# A nanobody against ribosomal protein bL21

The target was the bacterial large ribosomal subunit protein bL21.

Target sequence: MFAVLKTGGKQYKVAKNDTFAVEKLAAEPGETVQFNDILMLGGDAVTVGVPFVADAAVQAEVVDQFKGPKTISYKKRRRKHSSQRKKGHRQQLTMVRVTEILASGAGKSGVKAAIGAGSAPAAAE

Starting nanobody, numbered sequentially along the chain: QVQLQESGGGLVQPGGSLRLSCAASGDDIDDYNMGWYRQAPGHQRELVAVKIGDDYEYYTESVKGRFTISRDNARKMVYLQMNSLKPEDTAVYYCNAHDYDDYNFYYEGDGYWGQGTQVTVSS

Predicted complex (target, then binder):
Amino acid sequence: MFAVLKTGGKQYKVAKNDTFAVEKLAAEPGETVQFNDILMLGGDAVTVGVPFVADAAVQAEVVDQFKGPKTISYKKRRRKHSSQRKKGHRQQLTMVRVTEILASGAGKSGVKAAIGAGSAPAAAE
Amino acid sequence: QVQLQESGGGLVQPGGSLRLSCAASGDDIDDYNMGWYRQAPGHQRELVAVKIGDDYEYYTESVKGRFTISRDNARKMVYLQMNSLKPEDTAVYYCNAHDYDDYNFYYEGDGYWGQGTQVTVSS
């Protein structure tokens, strides 16, 4: 079974045990978080959300917090387009591993939602 | 646009070492996140290691401490040094390149993939 989730303005197609990086989450390595914005579930049966599949979720363990690649950020006038991605920004990221995909029961799982670090309340737990 | 070609696979005894190489052509690889994946028969392709830019490396737990990913941007090469090889490491190994802002490492439609090189660990 796989799911397509939406977080940080991007879509991710994931299955159990997949590792991927998302925009930094308010969570520590070793914590489990839950992505609740599920666009579809696939596998033996397909469920498509309008816009999200109700009561579905992807649970993931936080593996690490890190920053994306550092790139050259100036010389716009002299930049050559021999590469498609010669510059960018250094995005703060969270590496996660999918532990479970829930087709239902997301609201009763007891697992905290994956919340972006800029959106999290100041509560430390 | 980048094309990738793996090499260095082969048959090796348990406990042995092997170094995989991935030669890139086309674009420079400086701003690509480079990875190694593997697929054993009857299994899904799994992430082995990823080099995110020049500073960050991730390894799947089963290879941590035994495998080392590295890159040589000037030569457009990516390497996977595999030490203390075990029979469970037997698989086809694939090199992969993702744009620097693409962190969906299992989304096969967005990346550039090589053809694969077979690694067999057997006594």
């Amino acid at each position: 079974m796989f799911a397509v989730l939406k977080t940080g303005g991007k879509q991710y197609k994931v299955a159990k045990n997949d590792t991927f990086a998302v925009e930094k989450l308010a969570a520590e390595p070793g914590e489990t978080v839950q992505f609740n914005d599920i666009l579809m579930l696939g596998g033996d049966a397909v469920t498509v959300g309008v816009p999200f599949v109700a009561d579905a979720a992807v649970q993931a363990e936080v593996v690490d917090q890190f920053k994306g690649p550092k790139t050259i950020s100036y010389k716009k006038r002299r930049r050559k387009h021999s590469s498609q991605r010669k510059k960018g920004h250094r995005q703060q990221l969270t590496m996660v591993r999918v532990t479970e995909i829930l087709a239902s029961g997301a609201g009763k799982s007891g697992v905290k939602a994956a919340i972006g670090a800029g959106s999290a309340p100041a509560a430390a737990e | 646009q980048v094309q990738l070609q793996e090499s260095g696979g082969g048959l090796v005894q348990p406990g042995g070492s092997l170094r995989l190489s991935c030669a890139a052509s086309g674009d420079d690889i400086d701003d690509y996140n480079m990875g190694w994946y593997r697929q054993a028969p009857g299994h899904q392709r799994e992430l082995v290691a990823v080099k995110i830019g020049d500073d960050y490396e991730y390894y799947t737990e089963s290879v941590k401490g035994r495998f080392t990913i590295s890159r040589d941007n000037a030569r457009k090469m990516v390497y996977l040094q595999m030490n203390s090889l075990k029979p469970e490491d037997t698989a086809v190994y694939y090199c992969n390149a993702h744009d620097y802002d693409d962190y969906n490492f299992y989304y096969e439609g967005d990346g550039y993939w090589g053809q694969g090189t077979q690694v067999t660990v057997s006594s």

All structures and binding effects described here were inferred by computation rather than observed.

## Tyrosines across the three loops

The first step was D31->Y + Y58->S + Y106->G, and the variant was predicted to bind far more strongly than the starting design. In CDR1, D31 had only grazed target R85, whereas Y31 lay against target R77, an arginine offering a flat surface suited to a ring. The small S58 and G106 largely gave up the tyrosines' contacts with target V63 and M95 and with target D18 and T19, respectively. Binder N104 also replaced F105 against target F20. Either new packing or relief of crowding may have helped. All three edits were carried forward as the running best.

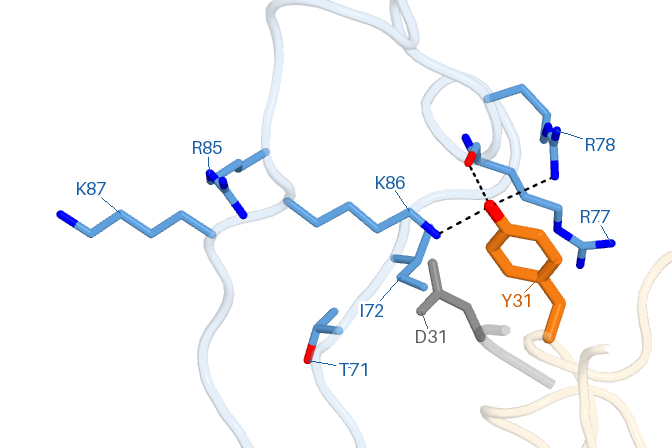
D31->Y near target R77 and R85, with the old side chain gray, the new one orange and target residues blue. The close-ups each come from a single predicted structure, whose polar contacts are dashed; the text counts only contacts that most of the models share.

## The CDR2 and CDR3 contact patches

The next step, D55->V + D99->M + Y103->G, was expected to leave the binder far less able to bind. No reliable pose emerged. D55 had formed a salt bridge with target R90, which valine cannot do. Y103 had rested on target A21 and L93 while hydrogen bonding to A21, backbone to backbone; glycine could keep that bond but has no side chain to pack. D99 had made no lasting contact.

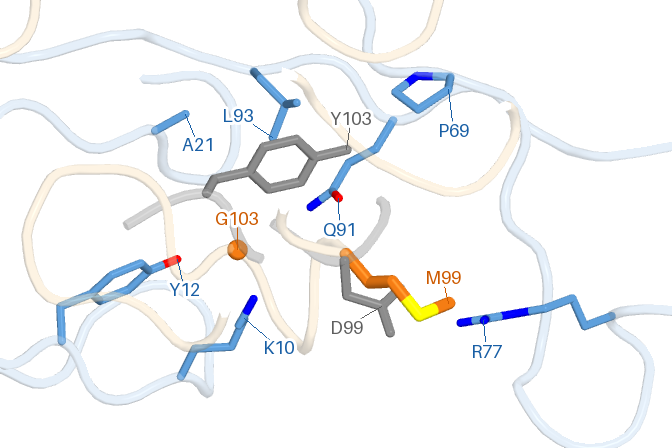
Y103->G and D99->M laid onto the earlier pose, with target A21, Q91 and L93.

For binding, N33->D + Y56->V + S58->G was computed to be strongly detrimental, and the variant could not be placed with confidence. Y56 had hydrogen bonded to target D64 and lain against both it and target F66. Valine offers neither a hydroxyl nor a ring, making this the likeliest loss, since binder N33 and S58 had only skimmed the surface.

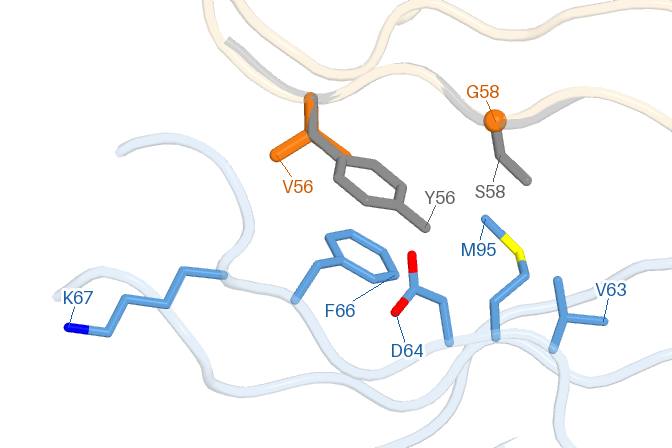
Y56->V and S58->G laid onto the earlier pose, with target D64, F66 and M95.

The N33->I + Y56->G + G106->W variant was predicted to bind far less strongly than the running best, again without a dependable pose. Glycine stripped away the side chain that had met target D64 and F66. Tryptophan may also have crowded target D18 and T19, which G106 had merely brushed.

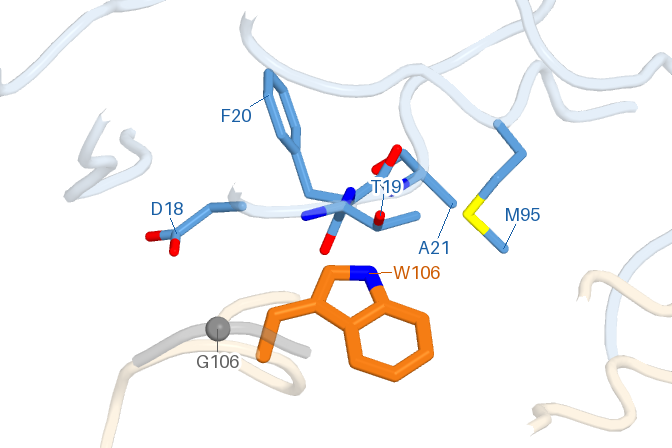
G106->W beside target D18, T19 and F20.

I52->R + Y56->F + N104->P was modelled as leaving the binder much less able to bind, with no settled pose. Phenylalanine kept the ring at 56 but lacked the hydroxyl for target D64. Arginine put a charge where I52 had made nonpolar contact with target F66, and proline could not donate N104's hydrogen bond to the backbone of target K13. Any of these could have mattered.

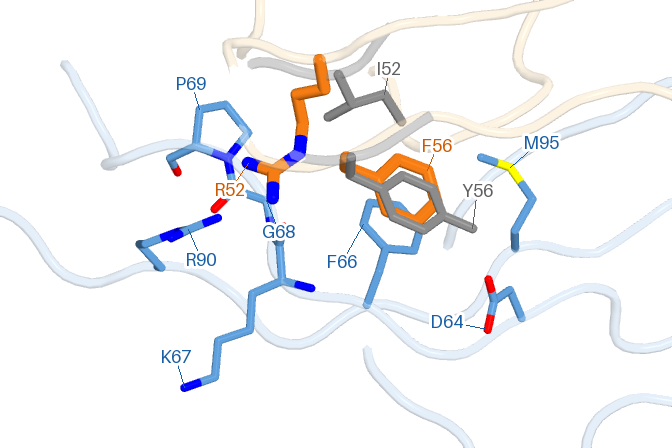
Y56->F and I52->R laid onto the earlier pose, with target D64, F66 and P69.

## CDR3 beside target D18 and F20

As far as predicted binding went, Y100->Q + N104->V was about neutral, and it was not kept. Q100 lost the tyrosine's contact with target T71. V104 stayed against target F20 but gave up the hydrogen bond to target K13, and binder D101 lost its backbone hydrogen bond to target K10. These contacts were apparently dispensable, or else valine's nonpolar surface compensated for them.

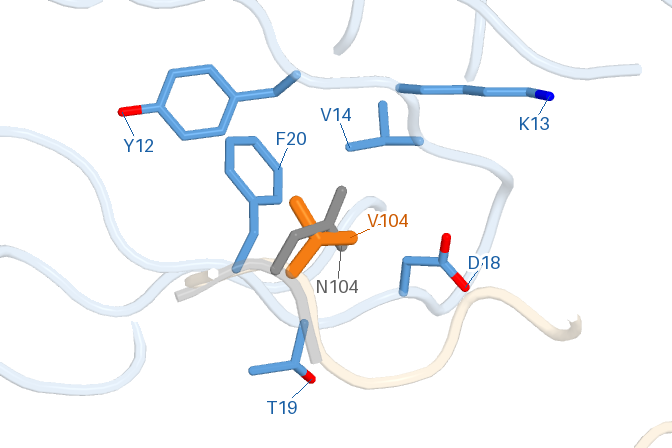
N104->V among target Y12, K13 and F20.

The H98->R + N104->Y variant was computed to bind more strongly than the running best. Y104 leaned on target D18 and hydrogen bonded to it, replacing asparagine's contacts with target K13 and F20. A tyrosine hydroxyl suits a carboxylate, which may explain the gain despite lost contacts between binder D101 and target K10 and between binder Y107 and target K13. Neither residue at 98 touched the target steadily, though an indirect effect remained possible. Both edits joined the running best.

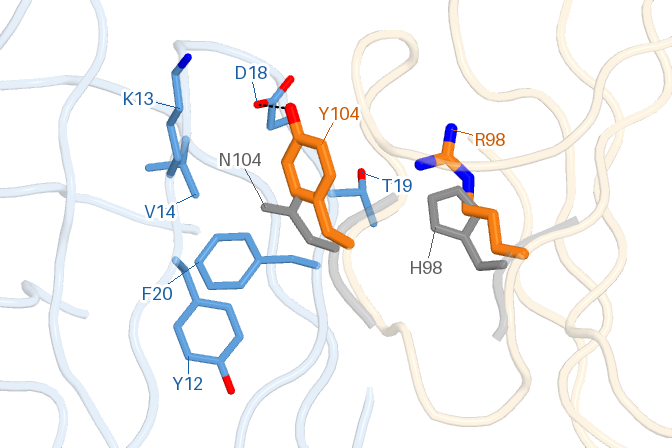
N104->Y and H98->R, with target K13, D18 and F20.

## Aromatic side chains in CDR2 and CDR3

I52->T + Y56->R + Y100->K was expected to leave the binder far less able to bind, and gave no trustworthy pose. I52 and Y56 had both lain against target F66, whose ring is probably less well served by a short polar side chain and a flexible charged one. The step also replaced Y100, which had hydrogen bonded to the backbone of target I72.

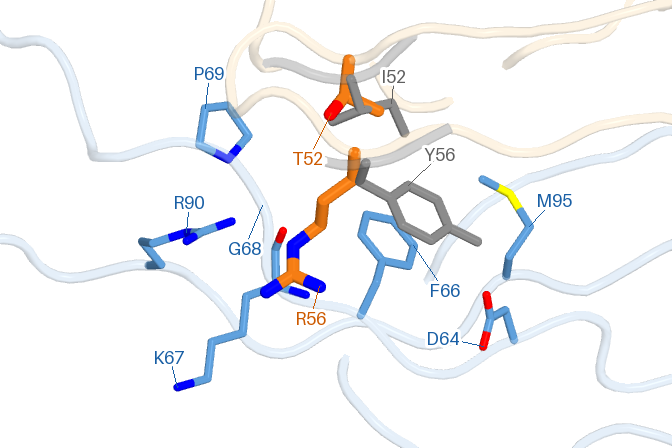
Y56->R and I52->T laid onto the earlier pose, with target D64 and F66.

For predicted binding, Y31->E + Y100->W + Y103->I was severely detrimental, leaving the pose unresolved. Y31 had by then only brushed target I72. Tryptophan may not have reproduced Y100's hydrogen bond to that residue, and isoleucine, although hydrophobic, may have covered target A21 and L93 less well than the flat ring of Y103.

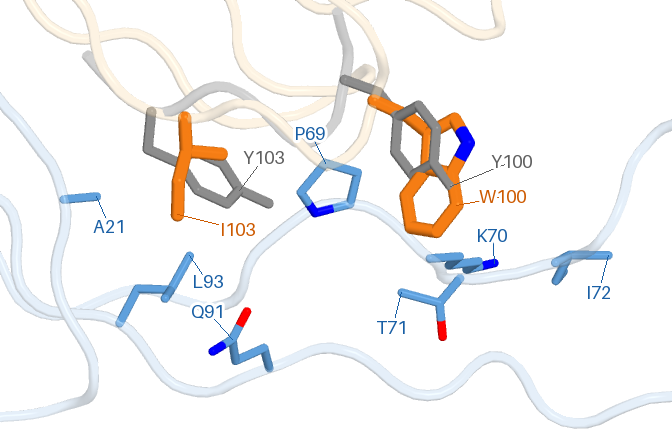
Y103->I and Y100->W, with target A21, I72 and L93.

The Y56->N + Y103->I + Y104->H variant was predicted to bind far less strongly than the running best and had no convincing pose. The tyrosines had engaged target D64 and F66, A21 and L93, and D18, respectively. Asparagine and histidine can hydrogen bond, but their shorter reach may have been insufficient, and isoleucine again removed the ring at 103.

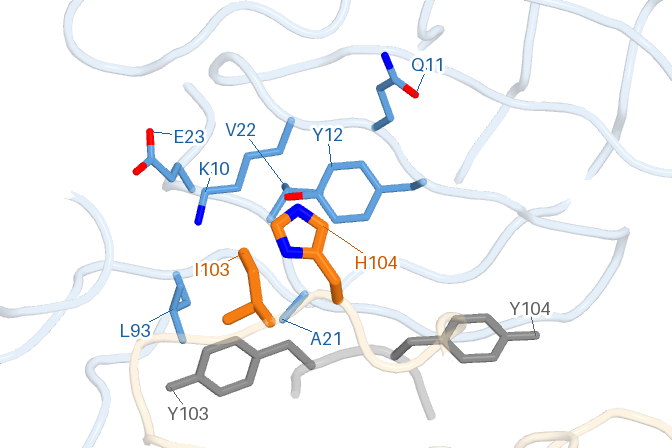
Y103->I and Y104->H, with target Y12, A21 and L93.

## Around target T19, M95 and R90

In the computed binding, G53->V + S58->V + Y104->R was highly detrimental. The valines made closer contact with target P69 and M95, respectively, while residue 104 left target D18 for Y12, despite arginine's potential to pair with aspartate. The pose shifted, and binder F105 no longer rested on target T19. The added bulk may have displaced the binder from a better fit.

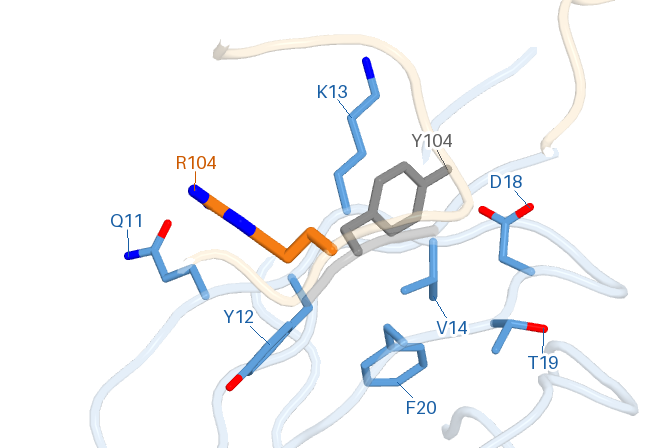
Y104->R near target Y12, D18 and T19.

V50->I + D55->G + F105->Y was modelled as leaving the binder far less able to bind. Y105 kept the backbone hydrogen bond to target T19 and the contacts with target T19 and M95, and added target F20. Binder Y100 gained contact with target T71, and binder Y103 a hydrogen bond to target Q91. Against this, residue 50 lost its faint touch on target M95, and G55 lost the salt bridge to target R90. That charge pair was the most plausible cost, though it was not tested alone.

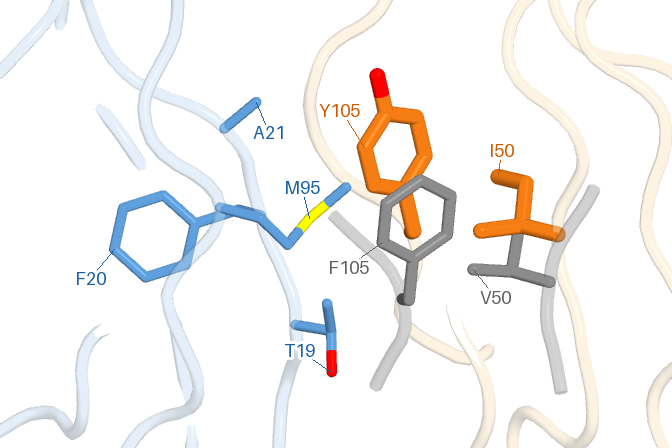
F105->Y and V50->I, with target T19, F20 and M95.

## The target's aromatic residues

The I52->M + Y56->K variant was predicted to bind much less strongly than the running best and could not be reliably positioned. Methionine preserved nonpolar character beside target F66, and lysine could in principle have paired with target D64. These flexible chains seemed unable, together, to replace the shapes of isoleucine and tyrosine.

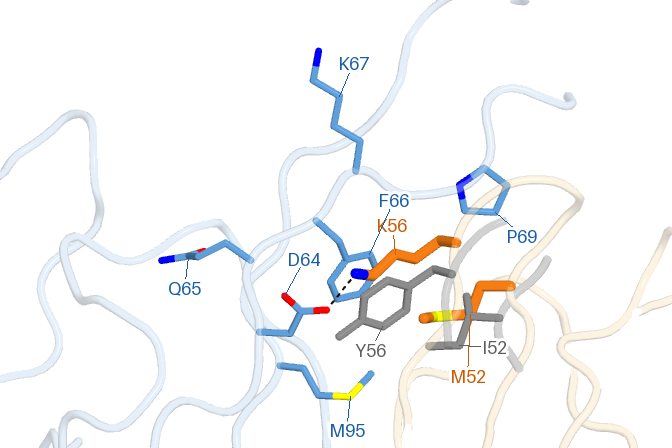
Y56->K and I52->M, with target D64, F66 and P69.

Y104->V + Y107->P + G111->S was expected to leave the binder better able to bind. V104 traded the tyrosine's hold on target D18 for nonpolar contact with the rings of target Y12 and F20. P107 grazed target D18, where Y107 had lacked a steady contact, and may have stiffened the loop; residue 111 had no stable contact before or after. Since valine at 104 had earlier been part of a neutral step, it could not take sole credit. All three edits entered the running best.

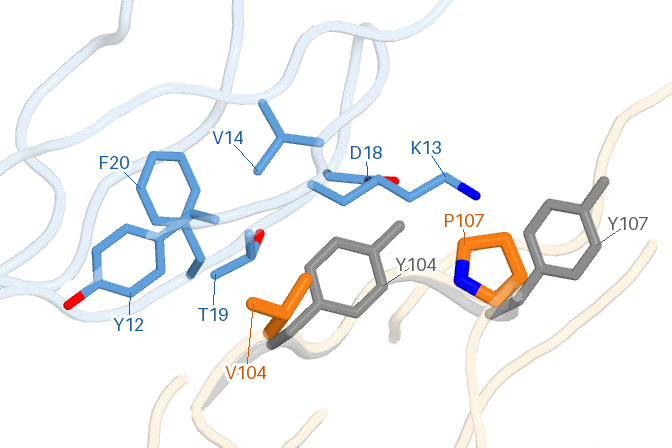
Y104->V and Y107->P, with target Y12, D18 and F20.

As far as modelled binding went, Y31->F + Y56->M was strongly detrimental. Residue 31 moved from target K75 and K76 to S73 and R77. M56 still lay against target D64 and F66 but made no hydrogen bond. The pose shifted, and binder I52 lost contact with target P69. Both edits removed a hydroxyl, and either could have unsettled the fit.

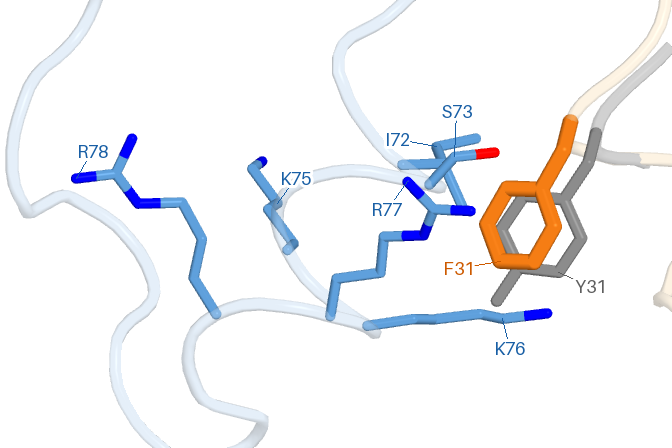
Y31->F among target S73, K75, K76 and R77.

The Y56->L + Y103->S + V104->M variant was computed to bind far less strongly than the running best, with no credible pose. Leucine could not hydrogen bond to target D64, serine offered little to cover target A21 and L93, and methionine may have fitted target Y12 and F20 less neatly than compact valine.

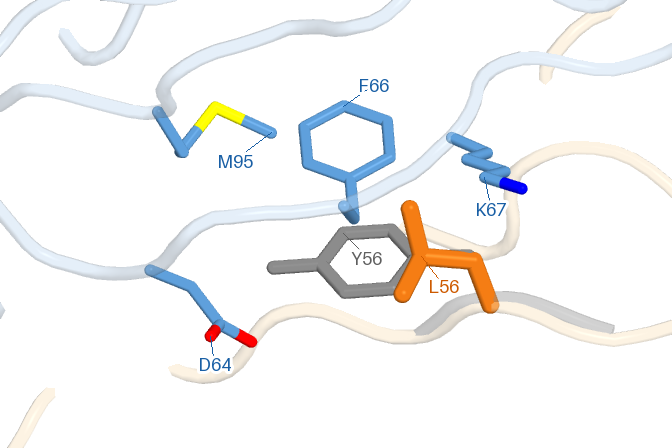
Y56->L laid onto the earlier pose, with target D64 and F66.

## The interface as a whole

The best design carried D31->Y + Y58->S + H98->R + N104->V + Y106->G + Y107->P + G111->S. It was predicted to bind far better than the start, with a confidently modelled interface.

Its sequence: QVQLQESGGGLVQPGGSLRLSCAASGDDIDYYNMGWYRQAPGHQRELVAVKIGDDYESYTESVKGRFTISRDNARKMVYLQMNSLKPEDTAVYYCNARDYDDYVFGPEGDSYWGQGTQVTVSS

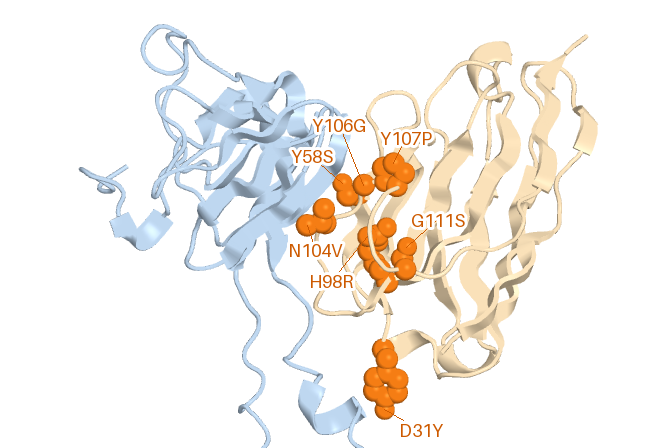
The whole final complex, with the target pale blue, the binder pale orange and side chains that differ from the start as orange spheres.

In CDR2, the predictions favored a branched nonpolar I52 against target F66 and P69, an acidic D55 opposite target R90, and Y56, which supplied both a ring for target F66 and a hydrogen bond for target D64. In CDR3, they favored aromatic Y103 and F105, bonded through their backbones to target A21 and T19 and covering target L93 and M95. Position 104 accepted either valine against target Y12 and F20 or tyrosine reaching target D18. Binder Y31 and Y100 met the target's helical K75–K76 stretch, and framework L47 met target T19. Small residues at 58 and 106 and proline at 107 accompanied predicted gains.

The predictions argued against replacing I52, D55, Y56 or Y103, although each was changed only alongside other edits. They also disfavored adding contacts at the price of a shifted pose or the salt bridge to target R90.